# Reshaping a nanobody against a Pseudomonas monooxygenase

The surface covered by this nanobody was made of helical stretches and a loop-rich C-terminal tail, with charged, polar and hydrophobic side chains lying close together. It belonged to an antibiotic biosynthesis monooxygenase from Pseudomonas, of which the sequence used here may be a single domain.

Target sequence: MTSFEEFRATSHELLKELDAATIKMMMLVSAKEVSGPFWEDAAQRHHDAVDAWHSFLNIPTDFAANSPLP

Starting nanobody (VHH): DVQLVESGGGLVQAGGSLRLSCAASGFTVSNYIMYWGRQAPGKGREWVSGIIPRPEITYYADSVKGRFTISRDNAKNTLYLQMNNLKPEDTALYYCARDKEPLSDELYWGQGTQVTVSS

Predicted complex (target, then binder):
Amino acid sequence: MTSFEEFRATSHELLKELDAATIKMMMLVSAKEVSGPFWEDAAQRHHDAVDAWHSFLNIPTDFAANSPLP
Amino acid sequence: DVQLVESGGGLVQAGGSLRLSCAASGFTVSNYIMYWGRQAPGKGREWVSGIIPRPEITYYADSVKGRFTISRDNAKNTLYLQMNNLKPEDTALYYCARDKEPLSDELYWGQGTQVTVSS
Repeated sequence: MTSFEEFRATSHELLKELDAATIKMMMLVSAKEVSGPFWEDAAQRHHDAVDAWHSFLNIPTDFAANSPLP
Repeated sequence: DVQLVESGGGLVQAGGSLRLSCAASGFTVSNYIMYWGRQAPGKGREWVSGIIPRPEITYYADSVKGRFTISRDNAKNTLYLQMNNLKPEDTALYYCARDKEPLSDELYWGQGTQVTVSS
């Protein structure tokens, strides 16, 4: 698989998860279920999906050139 | 407290293999995005590989793609880097890392484990 094909395939997988997590939260909002363990799990799922998407697209700046480890 | 302890480094001939381990404590590895990085003398920290937990996705720097494999063992709360077909340019101090916070550029780092590849 080429680098571009890998990028497209991975992007598609991450967007599918973000979309599913977003839909779950929207369903809970429509049902007025915006607290408690179901909401907390859905919010965490969505937060994780956003973080995954961001981290895939952006290598953390702590990997900056010539930076010593703390 | 978050703690990351790398092991498994050593001296190996070019073409050889090593498996690095990163024992984690203070958190569950399967809940976090985790990385391997490396630092050769006189150079900055280079990103090597990452693992995303949900959905599970692994990704690699072009220089190691096809030779290195990131994985985890959730029962042992341990991250791995299987390094095959090692080259002298892979010589570096290897570190595992975890995001401090989602969407943050700050990381928790381990102390590192030295890998030296002889020609």

All structures and outcomes below were computed, and none was measured in an experiment. Each design was made by mutating the running best and was then compared with it. The first running best was the starting nanobody, which could not be placed on the target with confidence.

## 1. L103->Y

L103, in the binder's CDR3, became tyrosine. Without a reliable starting pose, the leucine's contacts were unknown. Predicted affinity was lower, and the mutation was dropped. The variant could not be placed reliably either, so no contacts explained the loss.

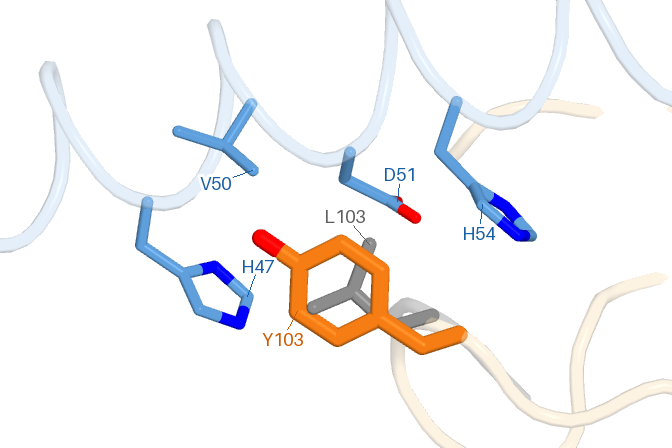
Binder L103->Y, with the old side chain in gray, the new one in orange, and target H47, V50, D51 and H54 in blue. Throughout, dashed lines are the polar contacts of just the one model drawn; the text goes by what most predictions agree on, which may be fewer bonds.

## 2. Y59->W

In the binder's CDR2, Y59, whose contacts were also unknown, became tryptophan. Predicted binding was much stronger, and this design became the running best.

The nanobody now had a credible pose, with W59 resting against target F56 and I59. The larger indole ring probably covered this hydrophobic patch more fully than tyrosine could, giving the binder an anchor.

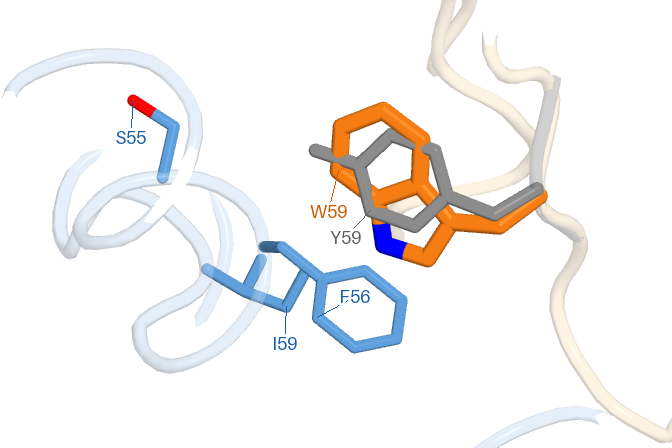
Binder Y59->W beside target S55, F56 and I59.

## 3. L107->N

The binder's CDR3 residue L107 lay against target P60, D62 and F63 and made a backbone hydrogen bond to D62. Changing it to asparagine lowered predicted affinity, so leucine stayed.

N107 made no lasting contact. Binder L103 also lost its hydrogen bond to target D51 and its contact with target H54, and binder D105 left target T61, although binder Y95 gained target F63. A polar amide probably suited the proline and phenylalanine poorly, loosening other parts of the loop as well.

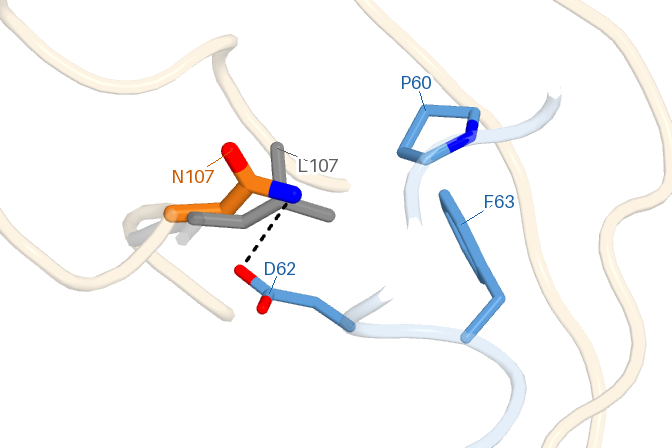
Binder L107->N with target P60, D62 and F63.

## 4. E56->Y

Tyrosine replaced the binder's E56, a CDR2 residue with no consistent target contact. Predicted binding was essentially unchanged, and the mutation was not kept.

Y56 found no partner either, while binder W109 lost a hydrogen bond to target D62. An aromatic ring presumably had little to offer where it did not reach the target.

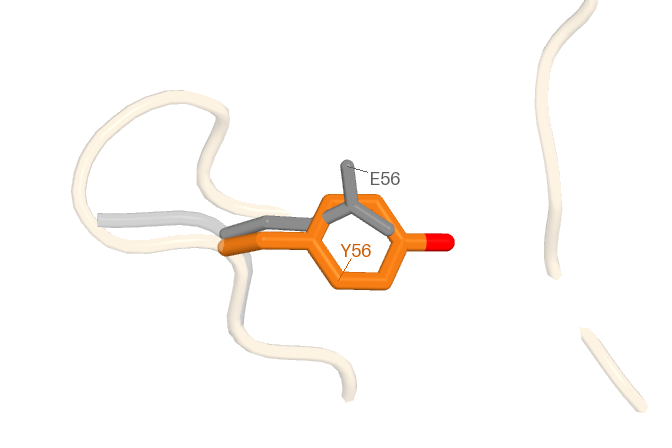
Binder E56->Y, with no target residue near enough to draw.

## 5. P55->N

P55, in the binder's CDR2, sat against target E13, L14 and E17 and was mutated to asparagine. Predicted affinity was far lower, and proline was retained.

The variant had no trustworthy pose. Proline restricts the backbone and presents a compact nonpolar ring, so the mutation may have cost both the loop's shape and its fit against the helix.

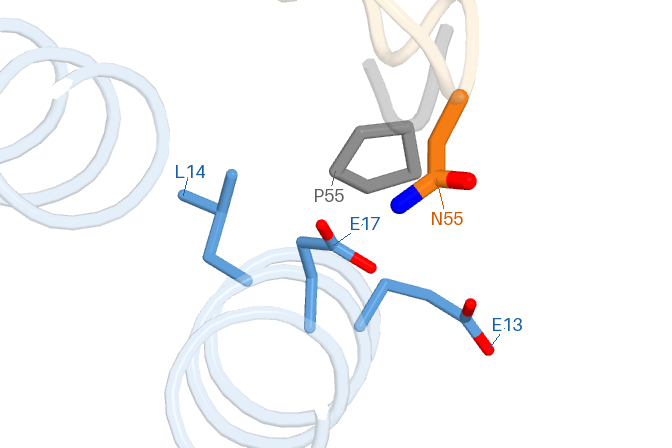
Binder P55->N near target E13, L14 and E17.

## 6. D99->N

The binder's D99, in CDR3, held a negative charge close to that of target D51. It was replaced by asparagine, which has a similar shape but no charge. Predicted affinity stayed about level, and the running best stood.

N99 only grazed target D51, S55 and P60, and binder I57 lost contact with target E13. Removing the repulsion was apparently not enough without a firm new interaction.

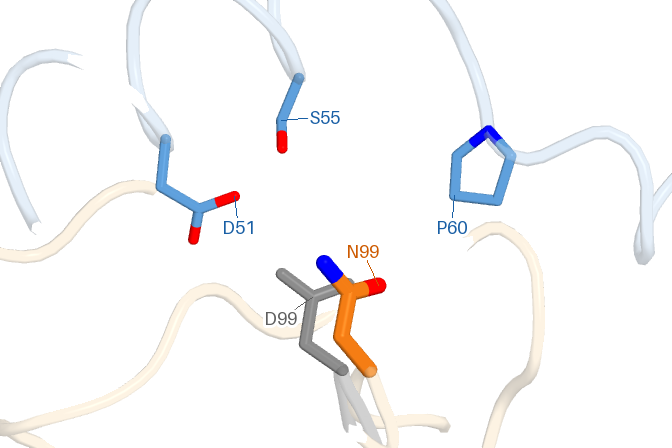
Binder D99->N with target D51, S55 and P60.

## 7. L107->V

Valine was tried in place of binder L107, the CDR3 residue touching target P60, D62 and F63. The design had much weaker predicted binding and was set aside.

No dependable pose remained. Valine is hydrophobic, but it is shorter than leucine and branches next to the backbone. Since it fared worse than asparagine, reach and shape probably mattered here in addition to nonpolar character.

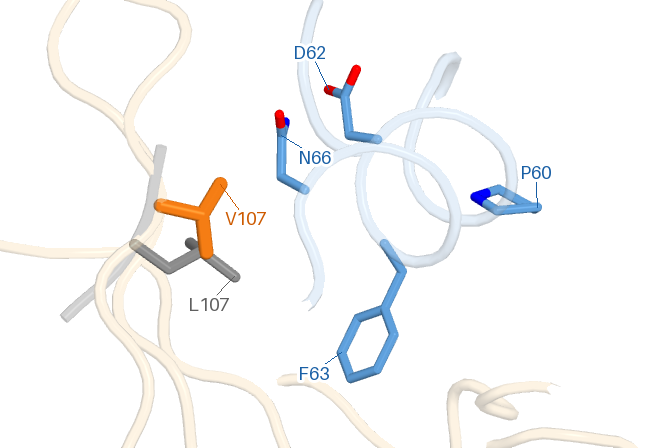
Binder L107->V beside target P60, D62, F63 and N66.

## 8. L103->K

In the running best, binder L103 touched target V50 and H54 and formed a backbone hydrogen bond to target D51. With lysine there, predicted binding was about the same, and leucine was kept.

K103 had no persistent contact. Binder P102 and D105 lost their packing against target D51 and T61, respectively, and binder W109 lost its hydrogen bond to target D62. The contacts did not explain why these losses cost so little.

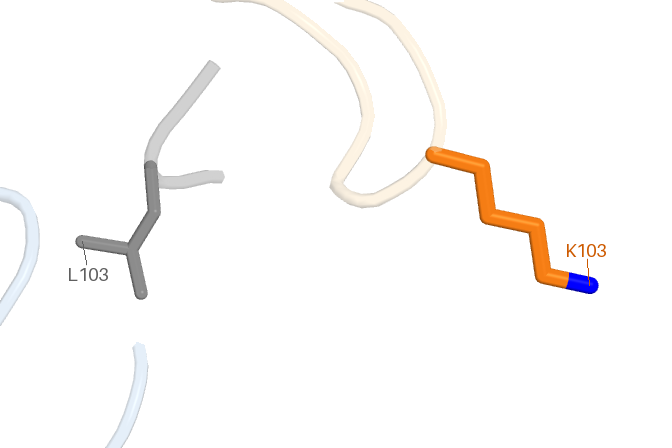
Binder L103->K, with the old binder laid onto the new pose and no target residue close enough to draw.

## 9. P55->H

Histidine replaced binder P55, the CDR2 proline lying against target E13, L14 and E17. Predicted binding became far weaker, and the mutation was discarded.

The binder's position was again uncertain. Neither an amide nor an aromatic ring had substituted for proline, which supported the idea that its rigidity or compact shape was important.

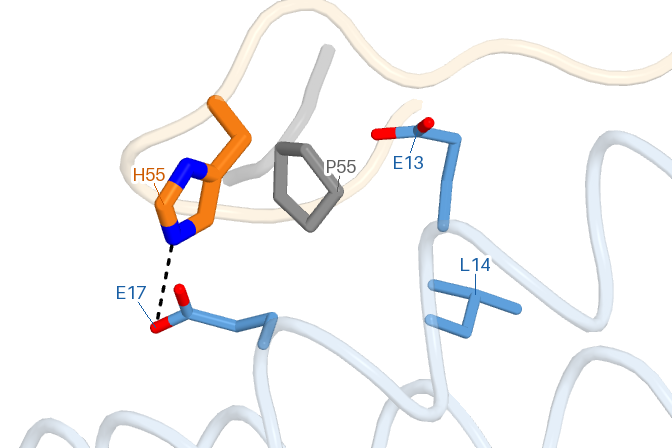
Binder P55->H near target E13, L14 and E17.

## 10. D105->L

The binder's D105, a CDR3 residue in contact with target T61, was changed to leucine. Predicted affinity came out lower, so aspartate remained.

L105 lay against target H54, N58 and P60 instead of T61. A small polar side chain may have been the better partner for the threonine, and the new nonpolar contacts did not appear to compensate.

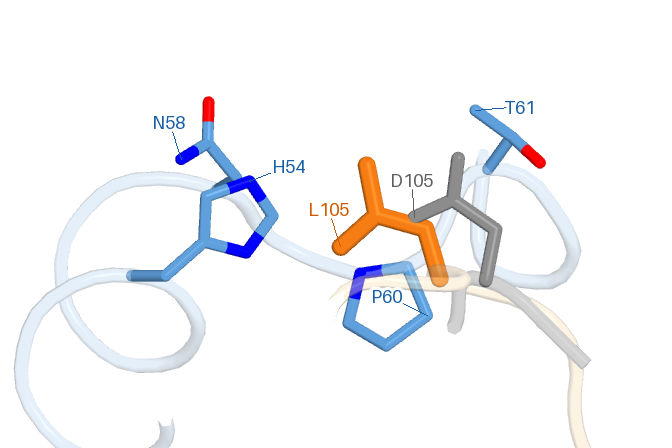
Binder D105->L among target H54, N58, P60 and T61.

## 11. I33->Y and L103->Y

Two binder residues became tyrosine together: I33 in CDR1, which touched target D51 and A52, and L103 in CDR3, which met target V50 and H54 and made a backbone hydrogen bond to target D51. Predicted affinity was much lower, and neither mutation was carried forward.

The complex could not be modelled confidently. Bulky rings may have crowded the target helix. L103->Y had already been unfavorable in the starting nanobody, but each mutation's share of this loss was unknown.

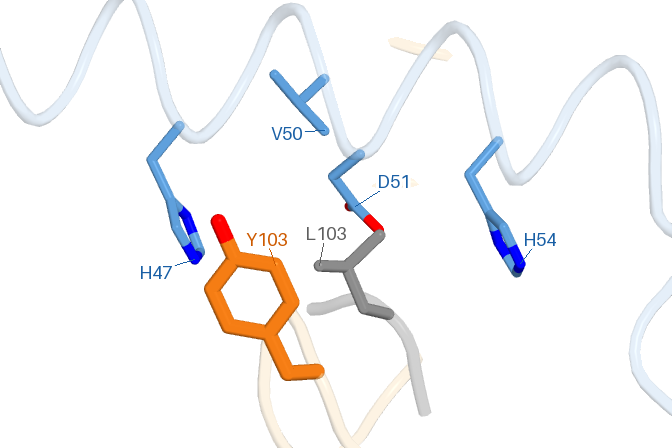
Binder L103->Y with target H47, V50, D51 and H54, the variant laid onto the earlier design's pose.

## 12. I52->Y

The binder's I52, in CDR2, nestled against target L14 and A52. Putting tyrosine there made predicted binding much weaker, and isoleucine stayed.

No reliable pose emerged. Isoleucine probably fitted a snug nonpolar space that could not take a long ring with a hydroxyl at its tip. Extra aromatic bulk, helpful at binder position 59, seemed to depend on having room.

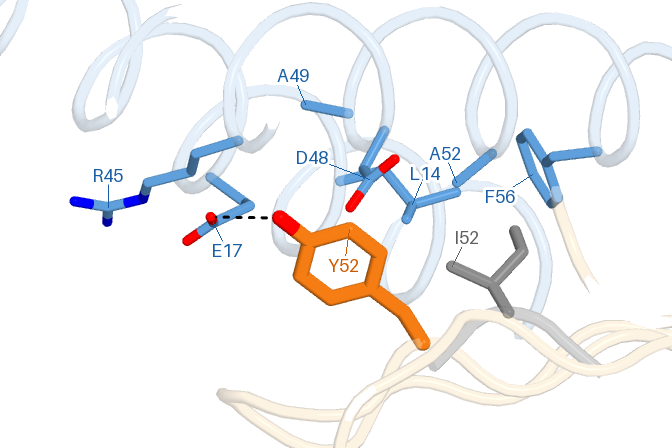
Binder I52->Y with target L14, E17, R45, D48, A49, A52 and F56.

## 13. D99->K

Lysine replaced binder D99, reversing the CDR3 charge that faced target D51. Predicted affinity was higher, and the design became the running best, now carrying W59 and K99.

K99 formed a salt bridge with target D51 and a hydrogen bond to target S55. Neutral asparagine had made no appreciable difference here, so the gain probably came from creating an attraction with a long, positively charged side chain.

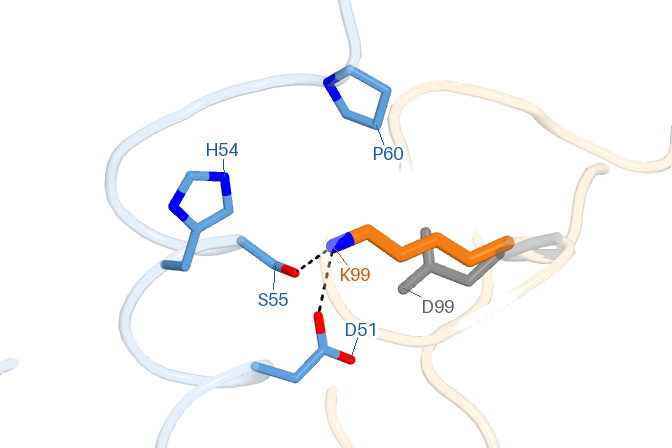
Binder D99->K beside target D51, H54, S55 and P60.

## 14. I52->H and L103->D

Binder I52, which touched target L14 and A52, became histidine. In the same design, binder L103, which lay against target V50, D51 and H54 with a backbone hydrogen bond to D51, became aspartate. Predicted binding was far weaker, and both mutations were dropped.

The nanobody could no longer be placed with confidence. Histidine may have fitted the nonpolar site poorly, as tyrosine seemed to, and aspartate may have repelled target D51. Neither mutation was tested alone.

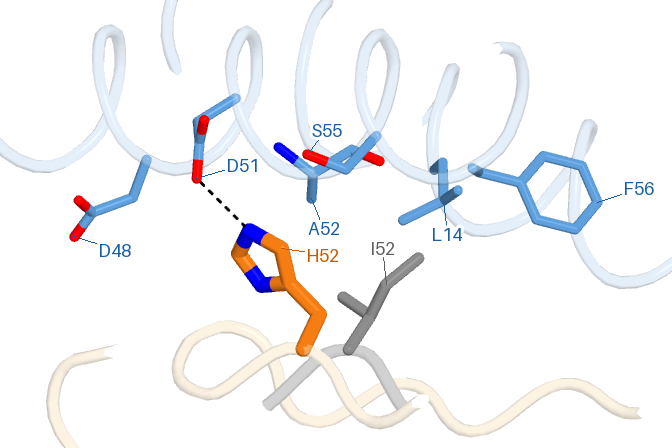
Binder I52->H with target L14, D48, D51, A52, S55 and F56.

## 15. Y35->L

Y35, in the binder's CDR1, leaned on target P60 and F63 and was mutated to leucine. Predicted affinity hardly moved, and the running best kept its tyrosine.

L35 touched target I59, while binder W47 gained target P60 and binder Y95 gained target F63. Meanwhile, binder D105 lost its hydrogen bond and packing with target T61, and binder L107 left target P60. These gains and losses may have roughly cancelled.

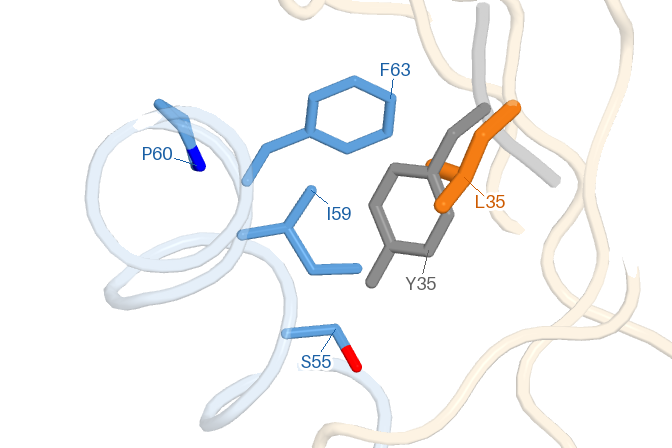
Binder Y35->L near target S55, I59, P60 and F63.

## 16. Y32->R and T58->S

The binder's Y32, in CDR1, became arginine, and its T58, in CDR2, became serine. Neither original residue had a stable target contact. Predicted binding was stronger, and both mutations joined W59 and K99 in the running best.

R32 and S58 made no stable contact either, leaving the gain unexplained. A change in loop shape or a longer-range attraction to the acidic target was possible, but neither mutation could be credited individually.

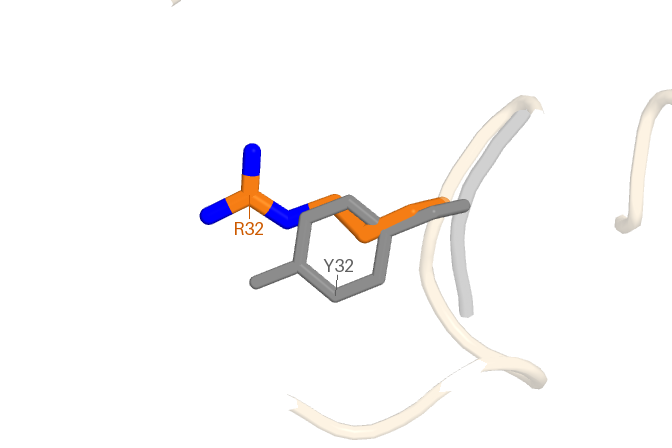
Binder Y32->R, with no target residue within drawing distance.

## 17. I33->R

Arginine replaced binder I33, the CDR1 residue resting on target D51 and A52. This gave a much lower predicted affinity, so isoleucine was retained.

The variant lacked a convincing pose. Although a positive charge near target D51 had helped at binder position 99, position 33 also faced a small alanine. There was probably too little room for a long, charged side chain.

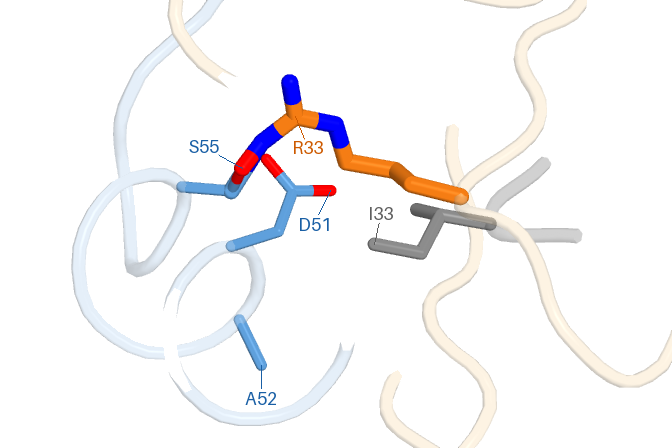
Binder I33->R beside target D51, A52 and S55.

## 18. L107->R

Binder L107, still against target P60, D62 and F63 with its backbone hydrogen bond to D62, was changed to arginine. Predicted binding was weaker, and the mutation was not adopted.

R107 touched target D62 and F63, but lost P60 and the hydrogen bond and formed no salt bridge. Binder Y35 traded its contact with target P60 for a hydrogen bond to target S55, and binder D105 lost its packing against target T61. Binder R45 and L103 gained contacts with target S67 and V50, respectively. Arginine's long stem probably mimicked leucine only in part.

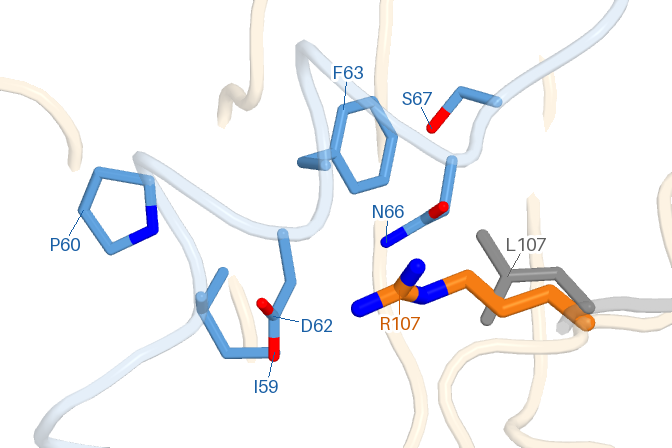
Binder L107->R among target I59, P60, D62, F63, N66 and S67.

## The final design

The best design overall was design 16, which carried Y32->R, T58->S, Y59->W and D99->K. Its predicted affinity was far higher than that of the starting nanobody, and its interface was modelled with moderate confidence.

Final sequence: DVQLVESGGGLVQAGGSLRLSCAASGFTVSNRIMYWGRQAPGKGREWVSGIIPRPEISWYADSVKGRFTISRDNAKNTLYLQMNNLKPEDTALYYCARKKEPLSDELYWGQGTQVTVSS

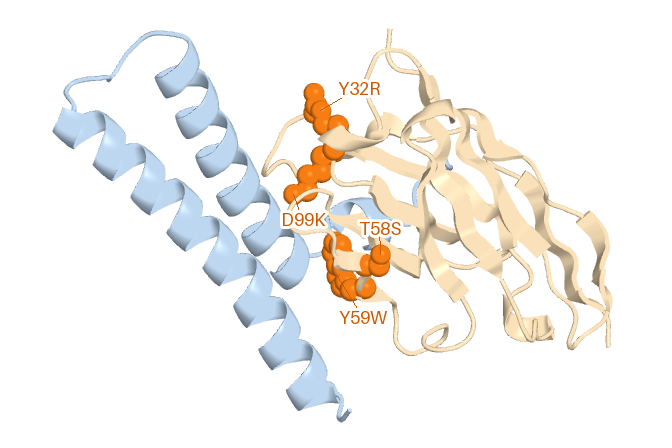
The final complex, with the target in pale blue, the binder in pale orange, and the side chains that differ from the start as orange spheres.

## What this target wants from a binder

The predictions favored a large aromatic side chain at binder position 59, where tryptophan covered target S55, F56 and I59, and a positive charge at position 99, where lysine paired with target D51. They also favored binder R32 and S58 as a pair, for unclear reasons.

Against the helices, they favored compact nonpolar binder residues: I33 on target D51 and A52, I52 on target L14 and A52, and P55 on target E13, L14 and E17. Along target P60 to F63, they preferred leucine at binder position 107 and aspartate at 105, which hydrogen-bonded to target T61.

Untested positions completed the modelled interface. Binder R45, R54 and K65 formed salt bridges with target D62, E17 and E6, respectively, and the binder's framework aromatics W47, Y95 and W109 lay against the target's tail.

The predictions argued against replacing binder P55, putting bulky or charged residues at 33 or 52, exchanging L107 for a shorter or more polar residue, and placing leucine at 105. Binder Y35->L, E56->Y and L103->K were tolerated but brought no gain. At the interface, added size or charge was favored only where the side chain appeared to have both room and a suitable partner.